# Fitting an antibody Fv to a Halosimplex putative selenoprotein

A surface that mixes positive and negative charges poses an awkward problem: every polar group a binder covers gives up water and needs a suitable partner in exchange. This site on a putative selenoprotein from Halosimplex is such a surface, with arginines, carboxylates and some hydrophobic residues spread over helices, strands and loops.

Target sequence (possibly a single domain): MTTVTLTYCVPCGFRERALDTQQAILTSLEGQIDRFELVMGDHGVFRVEVGDEIVYDKERDTFDIDAIVRTVRGEL

Starting Fv: VH: EVKLVESGGGLGQPGGSLRLSCATSGFTFSSYDMNWARQPPGKALEWLGFILSISLKETTEYSASVKGRFTISRDNSQGILYLQMNTLRAEDSATYYCARQDRVPLDYWGQGTSVTVSS VL: DVLMTQTPLSLPVSLGDQASISCRFSQSSLSNNLRRFFEWYLQKSGQSPKLLIYKASKRASGVPDRFSGSGSGTDFTLKISRVEAEDLGVYYCFQNLYKSATFGGGTKLEIK

A model of the two together, with the target as the first chain:
Amino acid sequence: MTTVTLTYCVPCGFRERALDTQQAILTSLEGQIDRFELVMGDHGVFRVEVGDEIVYDKERDTFDIDAIVRTVRGEL
Amino acid sequence: EVKLVESGGGLGQPGGSLRLSCATSGFTFSSYDMNWARQPPGKALEWLGFILSISLKETTEYSASVKGRFTISRDNSQGILYLQMNTLRAEDSATYYCARQDRVPLDYWGQGTSVTVSS
Amino acid sequence: DVLMTQTPLSLPVSLGDQASISCRFSQSSLSNNLRRFFEWYLQKSGQSPKLLIYKASKRASGVPDRFSGSGSGTDFTLKISRVEAEDLGVYYCFQNLYKSATFGGGTKLEIK
Repeated sequence: MTTVTLTYCVPCGFRERALDTQQAILTSLEGQIDRFELVMGDHGVFRVEVGDEIVYDKERDTFDIDAIVRTVRGEL
Repeated sequence: EVKLVESGGGLGQPGGSLRLSCATSGFTFSSYDMNWARQPPGKALEWLGFILSISLKETTEYSASVKGRFTISRDNSQGILYLQMNTLRAEDSATYYCARQDRVPLDYWGQGTSVTVSS
Repeated sequence: DVLMTQTPLSLPVSLGDQASISCRFSQSSLSNNLRRFFEWYLQKSGQSPKLLIYKASKRASGVPDRFSGSGSGTDFTLKISRVEAEDLGVYYCFQNLYKSATFGGGTKLEIK
């Protein structure tokens, strides 16, 4: 069972960015994903995980949707 | 057994065109990204571009050195990768390799085909 | 554009020596995912390149354990613990995270 999790900070106003990121991932990869979870968080979080692997973290990575999609695919 | 075999190399003229092919077998071609690279005689490898798998919409990207002149395409039904080389220059003289990308690494490479562009 | 500096360009060794090859990525990249898209290739004389290491530190199938890769951020190293004759050739680092993938300039591992 392959789960992709996108956690985003609600009070930071990251909802539109989170939905855009989810749409990009699903558009290309939904056939390889069993579960996609959106998780509401706080304290500036914006993170994408494939299972236990963090593949994007706003605090350490440049935001680039194409790179995120390729990284998610690499971990599926 | 995974195999990649390049062909279509030879002599070209400045400003002319050549089309290289990479015939593949032993894997589900449409599920893999494919790359082209080249190596001028006695020089380092240079990445030229990729074409992604069907799942990533066969998106292409190119190195700055060839963008606008070269086009990568694929025939998924026949398992053939192509490199269309237009507006050839003397600096395009090299051995050209195709390589399969297994999600991230270039895990299988062809033997290469030689291109010489006369000055 | 992304710059990748590979050193040394030539590495003369005796068989049995340890060898170390470095690759440094330009500071214009801020992604910590570079290691996931960082690889080492070996090209022996007259042959096409062969994958040695992927994800900065994982050995490809059939690669002996005397090869080890390490690094994070923008600095990566390939080590060969005891060089054998079959290890001679040109080593290339490679990154494929951003749209413009890049090989390093190569390191020729050769006998003194």

All structures and outcomes here are computational predictions, and none comes from an assay. Numbering is sequential along each chain. Binder residues carry VH or VL, and unprefixed residues belong to the target. Each design edits the current lead, initially the starting Fv.

## 1. VH p.Arg103Asn + VL p.Arg36Val + VL p.Phe37Asn

VH Arg103, in CDR-H3, hydrogen-bonds with Arg73 and Leu76 and rests against Gly74. In CDR-L1, VL Arg36 forms salt bridges with Glu53 and Glu75 and bonds to the Ile54 backbone, while VL Phe37 lies against Arg70 and Thr71.

Predicted binding is weaker than the current lead's. No reliable pose emerges, so the new contacts are unknown. Shortening three interface side chains at once probably removes too much.

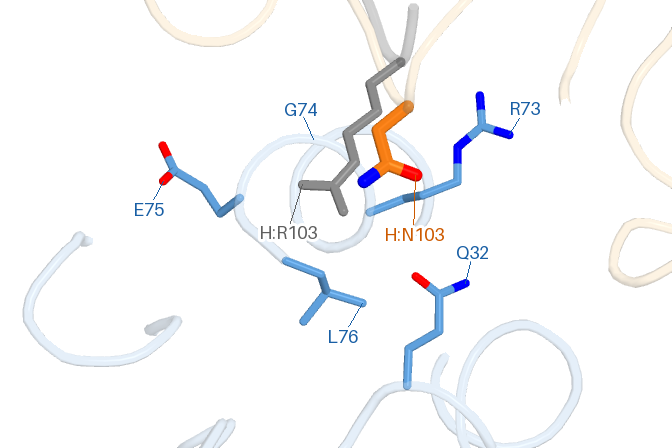
VH p.Arg103Asn near Arg73, Gly74 and Leu76, with the old side chain gray, the new one orange and target residues blue. The close-ups each come from a single predicted structure, whose polar contacts are dashed; the description keeps to bonds found in a majority of the models.

## 2. VH p.Tyr32Phe + VL p.Leu30Pro + VL p.Arg36Asn

VH Tyr32 has no consistent target contact, VL Leu30 skims the Arg60–Thr62 loop, and VL Arg36 bridges Glu53 and Glu75.

With these edits, the Fv is expected to bind less well. Its placement is uncertain. The lost salt bridges may matter in this setting, though proline could also reshape CDR-L1.

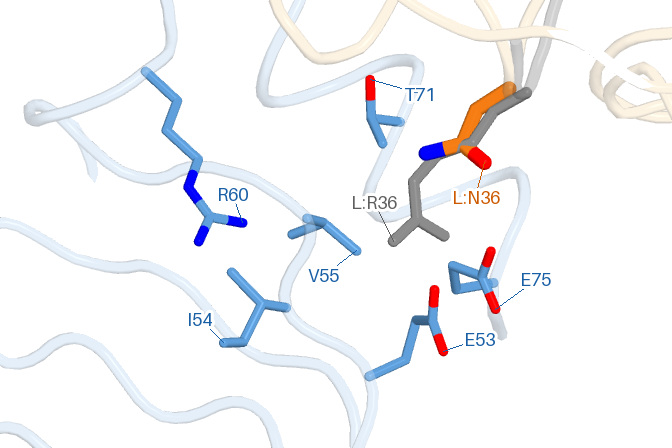
VL p.Arg36Asn beside Glu53, Ile54 and Glu75.

## 3. VL p.Asn33Tyr + VL p.Asn96Trp

VL Asn33 hydrogen-bonds to the Val55 backbone, and VL Asn96, in CDR-L3, makes a backbone hydrogen bond with Arg70.

The change seems to hurt predicted binding, and the complex cannot be modelled with confidence. Large rings may crowd spaces that accommodate small amides.

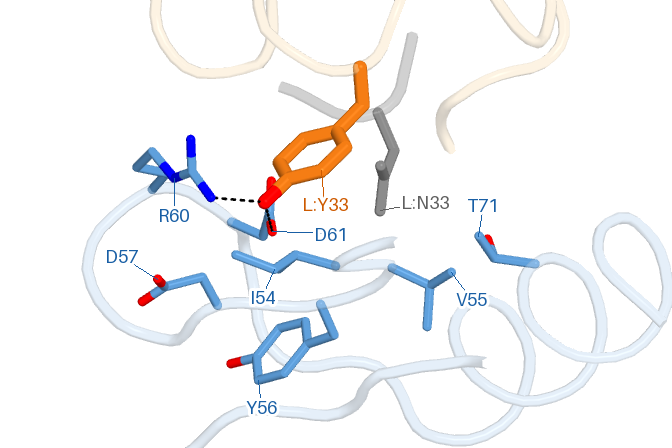
VL p.Asn33Tyr near Val55, Asp61 and Thr71.

## 4. VH p.Ser55Glu + VL p.Asn32Ser + VL p.Tyr98Leu

VH Ser55, in CDR-H2, only brushes Ser28 and Arg73. VL Asn32 rests on Arg60 and makes a backbone hydrogen bond with Asp61, while VL Tyr98 grazes Asp64 and Arg70.

Predicted affinity moves upward, and this becomes the current lead. VH Glu55 lies against Arg73, forms a salt bridge with it, and hydrogen-bonds with Ser28 and Gln32. VL Ser32 bonds to Asp61, and VL Leu98 makes no lasting contact. The new charge pair is a plausible cause, although the edits are not separated.

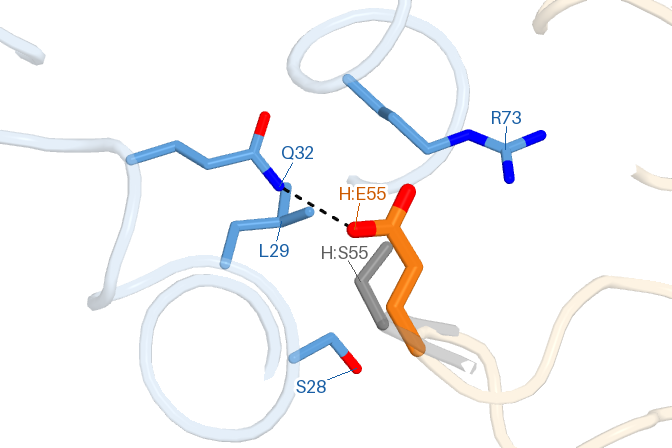
VH p.Ser55Glu among Ser28, Gln32 and Arg73.

## 5. VH p.Phe50Ile + VL p.Leu30Ile

VH Phe50, in CDR-H2, sits against Arg70, and VL Leu30 has slight contact with Thr62.

Following these edits, modelled binding is greatly reduced, with no dependable pose. An aromatic face can support an arginine's flat guanidinium group in a way isoleucine cannot, which may explain the loss.

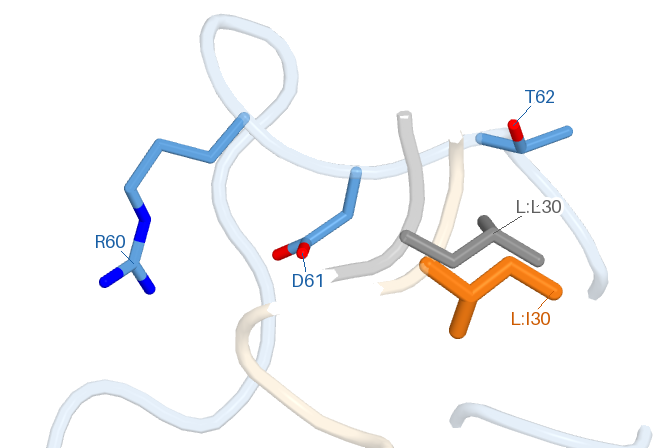
VL p.Leu30Ile beside Arg60, Asp61 and Thr62.

## 6. VL p.Ser29Ala + VL p.Asn33Asp + VL p.Leu97Ile

VL Ser29 grazes Thr62. VL Asn33 bonds to the Val55 backbone and rests on Thr71, and VL Leu97 lightly meets Ala67, Arg70 and Thr71.

The computed verdict is a large loss, and the binding geometry is unresolved. Aspartate lacks asparagine's side-chain hydrogen-bond donor and would bring negative charge near Asp61, so it is a reasonable suspect.

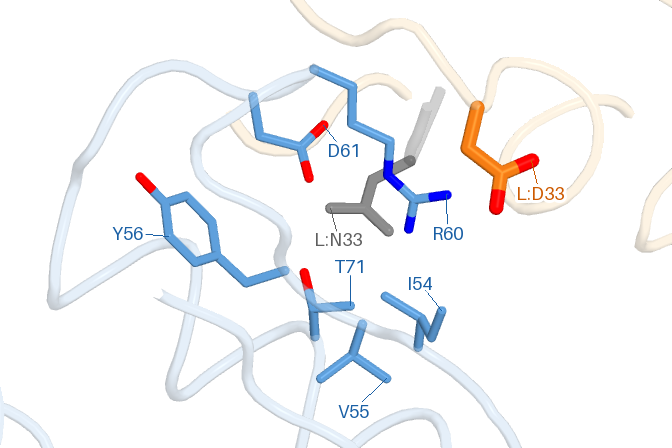
VL p.Asn33Asp near Val55, Asp61 and Thr71.

## 7. VH p.Glu55Thr + VH p.Leu56Trp + VL p.Asn33Thr

VH Glu55 engages Ser28, Gln32 and Arg73, and VH Leu56 leans on Arg73. VL Asn33 contacts Val55 and Thr71.

Predicted binding falls far below the current lead's, leaving no trustworthy pose. Threonine cannot supply the salt bridge, and tryptophan may crowd Arg73. The VL edit could also contribute.

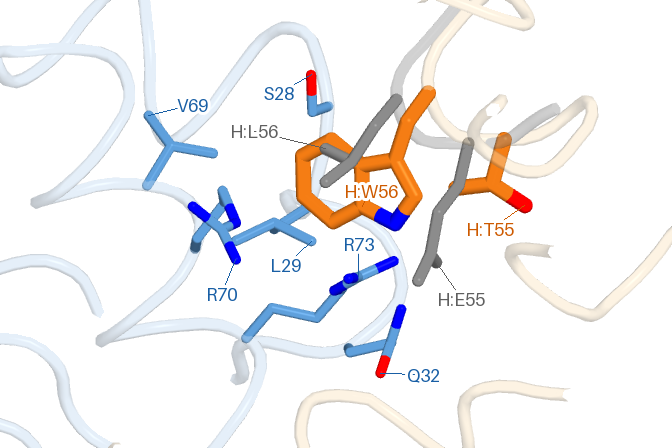
VH p.Glu55Thr + VH p.Leu56Trp laid onto the earlier design's pose, near Ser28, Gln32 and Arg73.

## 8. VH p.Asp33Tyr + VL p.Leu30Arg + VL p.Ser32Val

VH Asp33, in CDR-H1, forms a salt bridge with Arg73. VL Leu30 skims Thr62, and VL Ser32 hydrogen-bonds to Asp61.

If these edits are made, the Fv is expected to bind much worse. No convincing complex results. Removing both a carboxylate and a hydroxyl plausibly deprives Arg73 and Asp61 of polar partners.

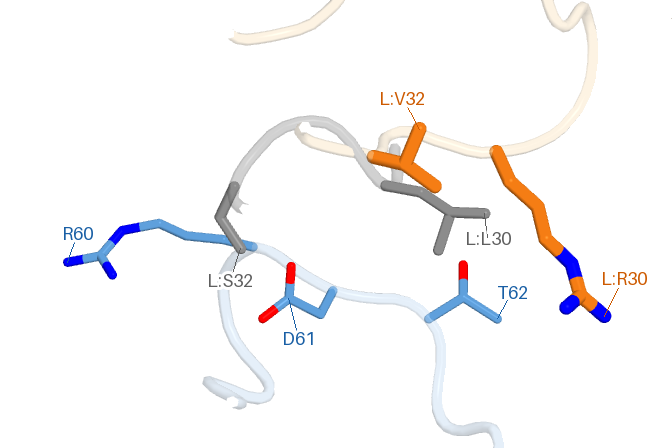
VL p.Leu30Arg + VL p.Ser32Val laid onto the earlier design's pose, beside Arg60, Asp61 and Thr62.

## 9. VH p.Ser53Ala + VL p.Phe37Arg + VL p.Asn96Asp

VH Ser53 hydrogen-bonds to Arg73. VL Phe37 covers Arg70 and Thr71, and VL Asn96 hydrogen-bonds with Arg70.

The change seems to help predicted binding greatly, and all three edits carry forward. VL Asp96 keeps its backbone bond and adds a salt bridge with Arg70. VL Arg37 bonds to the Arg70 backbone, while VH Ala53 scarcely reaches Arg73. CDR-L1 also gains hydrogen bonds along Arg60–Thr62.

VL Arg37 puts positive charge close to Arg70, but the new carboxylate may offset the repulsion. The credit belongs to the combination.

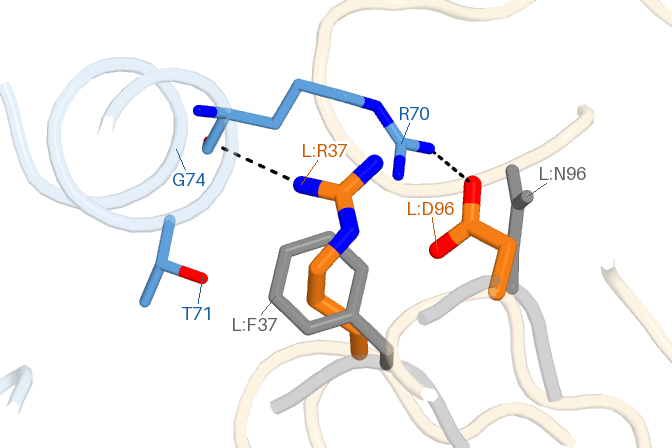
VL p.Phe37Arg + VL p.Asn96Asp around Arg70, Thr71 and Gly74.

## 10. VL p.Leu30Phe + VL p.Arg36His

VL Leu30 pairs backbone to backbone with Thr62. VL Arg36 lies against Glu53, Val55 and Glu75, forms salt bridges with both glutamates, and bonds to the Ile54 backbone.

Computed affinity rises, making this the current lead. VL Phe30 pairs with the Arg60 backbone instead. VL His36 gives up the salt bridges but keeps the packing and the Ile54 bond, hydrogen-bonds to Glu75 and reaches Thr71, as VL Arg37 now does too. A compact polar ring may fit here well enough to outweigh the lost charge pairs.

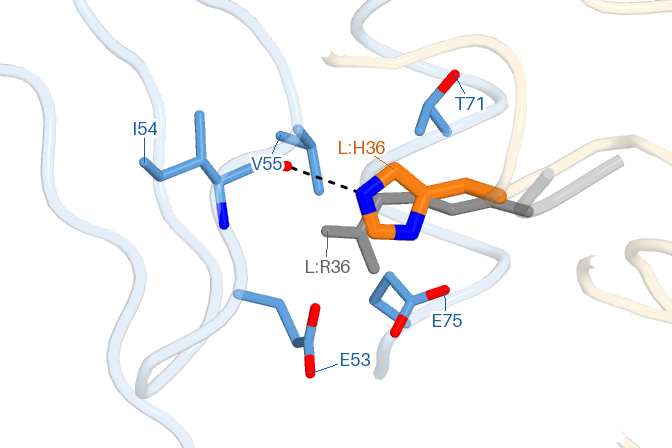
VL p.Arg36His among Glu53, Ile54, Val55, Thr71 and Glu75.

## 11. VH p.Phe50Leu + VH p.Leu56Ile

VH Phe50 rests against Arg70, and VH Leu56 against Arg73.

Modelled binding is sharply reduced. VH Ile56 still meets Arg73 and adds Ser28, but VH Leu50 has no stable contact. VH Leu52 also leaves Arg70, and VH Glu55 loses its Ser28 bond and its packing on Arg73. Together with design 5, this suggests that VH position 50 needs its ring, though neither design isolates it.

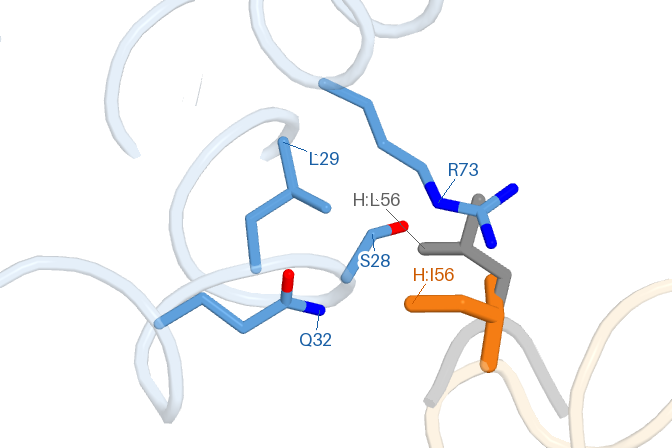
VH p.Leu56Ile near Ser28 and Arg73, with the old binder laid onto the new pose.

## 12. VH p.Glu55Ser + VL p.His36Arg + VL p.Arg37Phe

VH Glu55 holds Ser28, Gln32 and Arg73. VL His36 spans Glu53–Val55, Thr71 and Glu75, and VL Arg37 contacts the Arg70 backbone and Thr71. All three revert to their starting residues.

The predicted verdict is a heavy loss, without a credible pose. Giving up polar contacts on both chains probably contributes, and the original residues may no longer suit their edited neighbours.

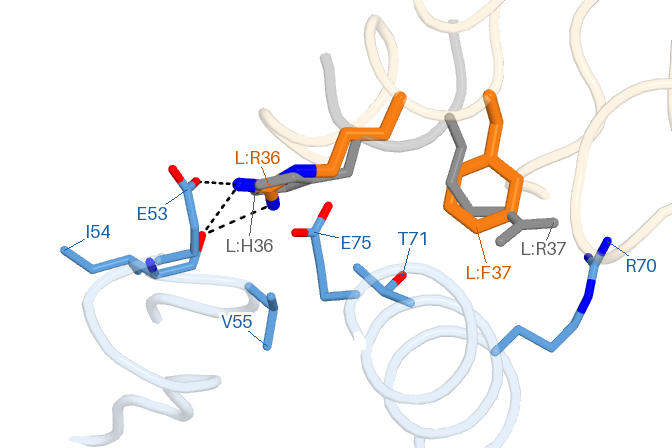
VL p.His36Arg + VL p.Arg37Phe near Glu53, Arg70, Thr71 and Glu75.

## 13. VL p.Phe30Pro + VL p.His36Asn + VL p.Lys99Arg

VL Phe30 pairs with the Arg60 backbone, VL His36 sits between Glu53 and Glu75, and VL Lys99 forms a salt bridge with Asp66.

Predicted binding is about equal to that of the current lead, which stays. VL Pro30 retains a backbone bond with Arg60, VL Asn36 hydrogen-bonds to both glutamates, and VL Arg99 bridges Asp64 and Asp66. These contacts may balance losses, including VL Arg35's salt bridge with Glu53. The same proline and asparagine feature in the weaker design 2, so their effect apparently depends on context.

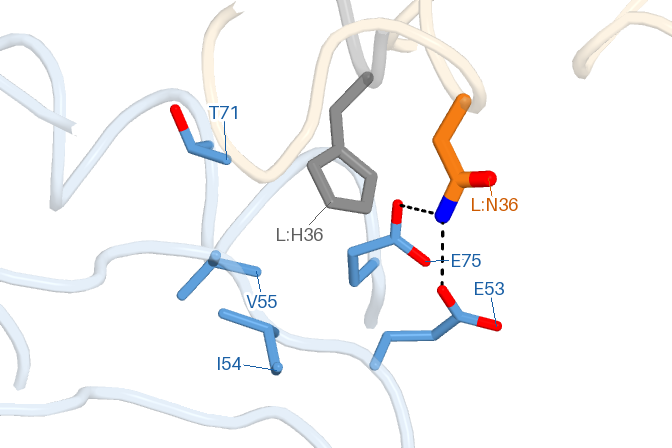
VL p.His36Asn between Glu53 and Glu75.

## 14. VL p.His36Arg + VL p.Arg37Leu

VL His36 bonds to Ile54 and Glu75 amid close packing, and VL Arg37 bonds to the Arg70 backbone and touches Thr71.

With these edits, the Fv is expected to bind worse. VL Arg36 pairs with Glu75 alone, and VL Leu37 makes no persistent contact. VL Arg35 also releases Glu53. One new salt bridge apparently cannot replace the broader fit.

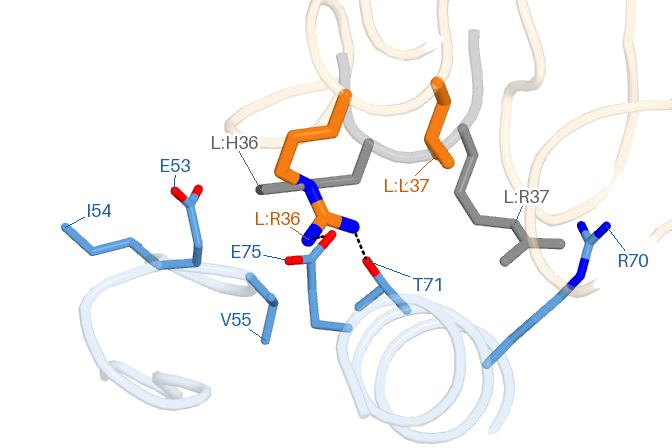
VL p.His36Arg + VL p.Arg37Leu near Glu53, Arg70, Thr71 and Glu75.

## 15. VH p.Glu55Trp + VH p.Arg103Lys

Both old residues lie against Arg73 and hydrogen-bond to Gln32. VH Glu55 adds its salt bridge and Ser28 bond, while VH Arg103 bonds to the Arg73 backbone despite their like charges.

The change seems to hurt predicted binding badly. VH Trp55 only grazes Ser28 and Arg73, and VH Lys103 only grazes Gln32, Arg73 and Leu76. Tryptophan removes the charge pair, and lysine probably cannot reproduce arginine's spread of hydrogen-bond donors.

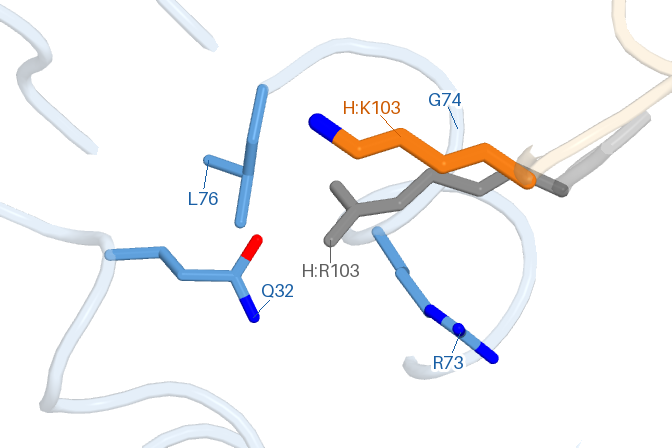
VH p.Arg103Lys near Gln32, Arg73 and Leu76.

## 16. VH p.Glu55Asp + VL p.Ser29Leu + VL p.Leu98Tyr

VH Glu55 links Ser28, Gln32 and Arg73. VL Ser29 pairs with the Thr62 backbone, and VL Leu98 brushes Arg70.

Computed affinity hardly moves, and the current lead stays. VH Asp55 loses the Ser28 bond but keeps Gln32 and the Arg73 salt bridge. VL Leu29 and VL Tyr98 make only glancing contacts. At VH position 55, the carboxylate seems to matter more than its reach.

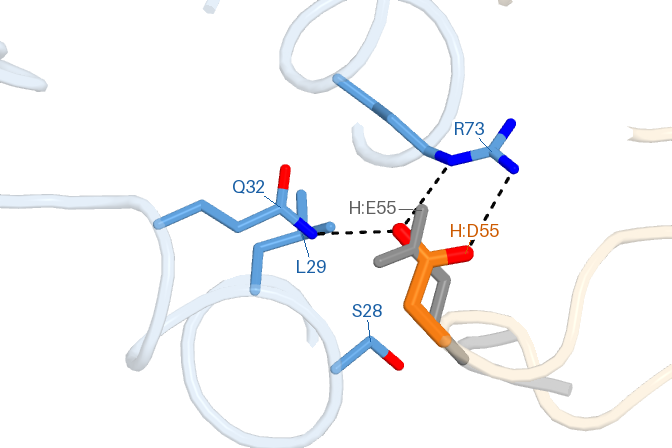
VH p.Glu55Asp among Ser28, Gln32 and Arg73.

## 17. VH p.Glu55Asp + VL p.His36Arg

VH Glu55 again starts against Ser28, Gln32 and Arg73, and VL His36 against Glu53–Val55, Thr71 and Glu75.

Modelled binding is reduced. VH Asp55 keeps its salt bridge, and VL Arg36 pairs with both glutamates. However, neither VL Arg36 nor VL Arg37 now rests on Thr71, and VH Val104 leaves Gly74. Since design 16 tolerates the aspartate, the arginine is the likelier cause, perhaps through poorer fit.

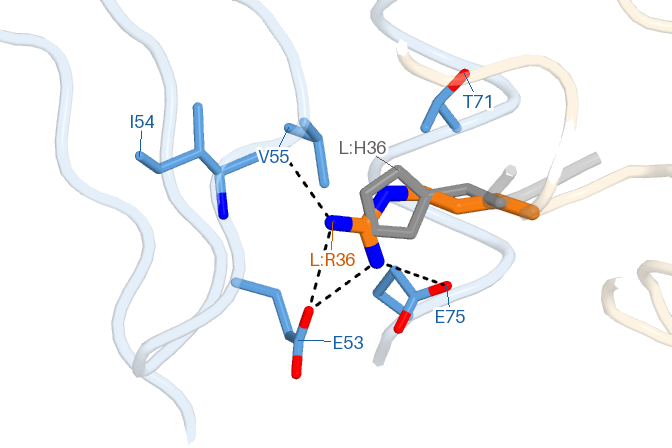
VL p.His36Arg among Glu53, Val55, Thr71 and Glu75.

## What this target wants from a binder

Design 10 is the overall best, with a confidently modelled interface and far stronger predicted binding than the starting Fv. It carries the edits of designs 4, 9 and 10.

Final Fv: VH: EVKLVESGGGLGQPGGSLRLSCATSGFTFSSYDMNWARQPPGKALEWLGFILAIELKETTEYSASVKGRFTISRDNSQGILYLQMNTLRAEDSATYYCARQDRVPLDYWGQGTSVTVSS VL: DVLMTQTPLSLPVSLGDQASISCRFSQSSFSSNLRHRFEWYLQKSGQSPKLLIYKASKRASGVPDRFSGSGSGTDFTLKISRVEAEDLGVYYCFQDLLKSATFGGGTKLEIK

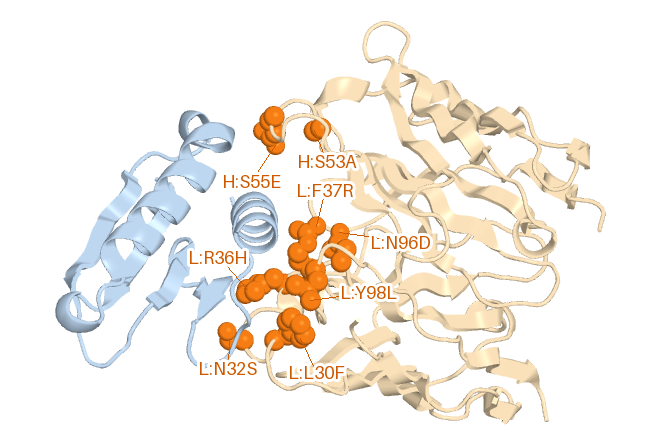
The whole final complex, with the target pale blue, the binder pale orange and side chains that differ from the start as orange spheres.

The predictions favor surrounding two helical arginines with both carboxylates and nonpolar surfaces. Arg73 takes salt bridges from VH Asp33 and VH Glu55, where aspartate also appears to serve, with VH Leu56 and VH Arg103 alongside. Arg70 takes VL Asp96 and the ring of VH Phe50, with VL Arg37 bonding to its backbone.

Between Glu53 and Glu75, the models favor a compact polar residue at VL position 36, histidine or in some settings asparagine. Positive partners for the target's acids come from VL Arg35 at Glu53, VL Lys55 at Glu75, and lysine or arginine at VL position 99 for Asp66. The Arg60–Thr62 loop is held by CDR-L1 backbone bonds and the small, polar VL Ser32 and VL Asn33.

The predictions argue against removing the carboxylates at Arg73, replacing VH Phe50 with an aliphatic residue, swapping VL Asn33 for tyrosine, aspartate or threonine, or restoring VL Arg36 merely for its salt bridges. Because every design combines edits, these preferences for individual positions remain inferences.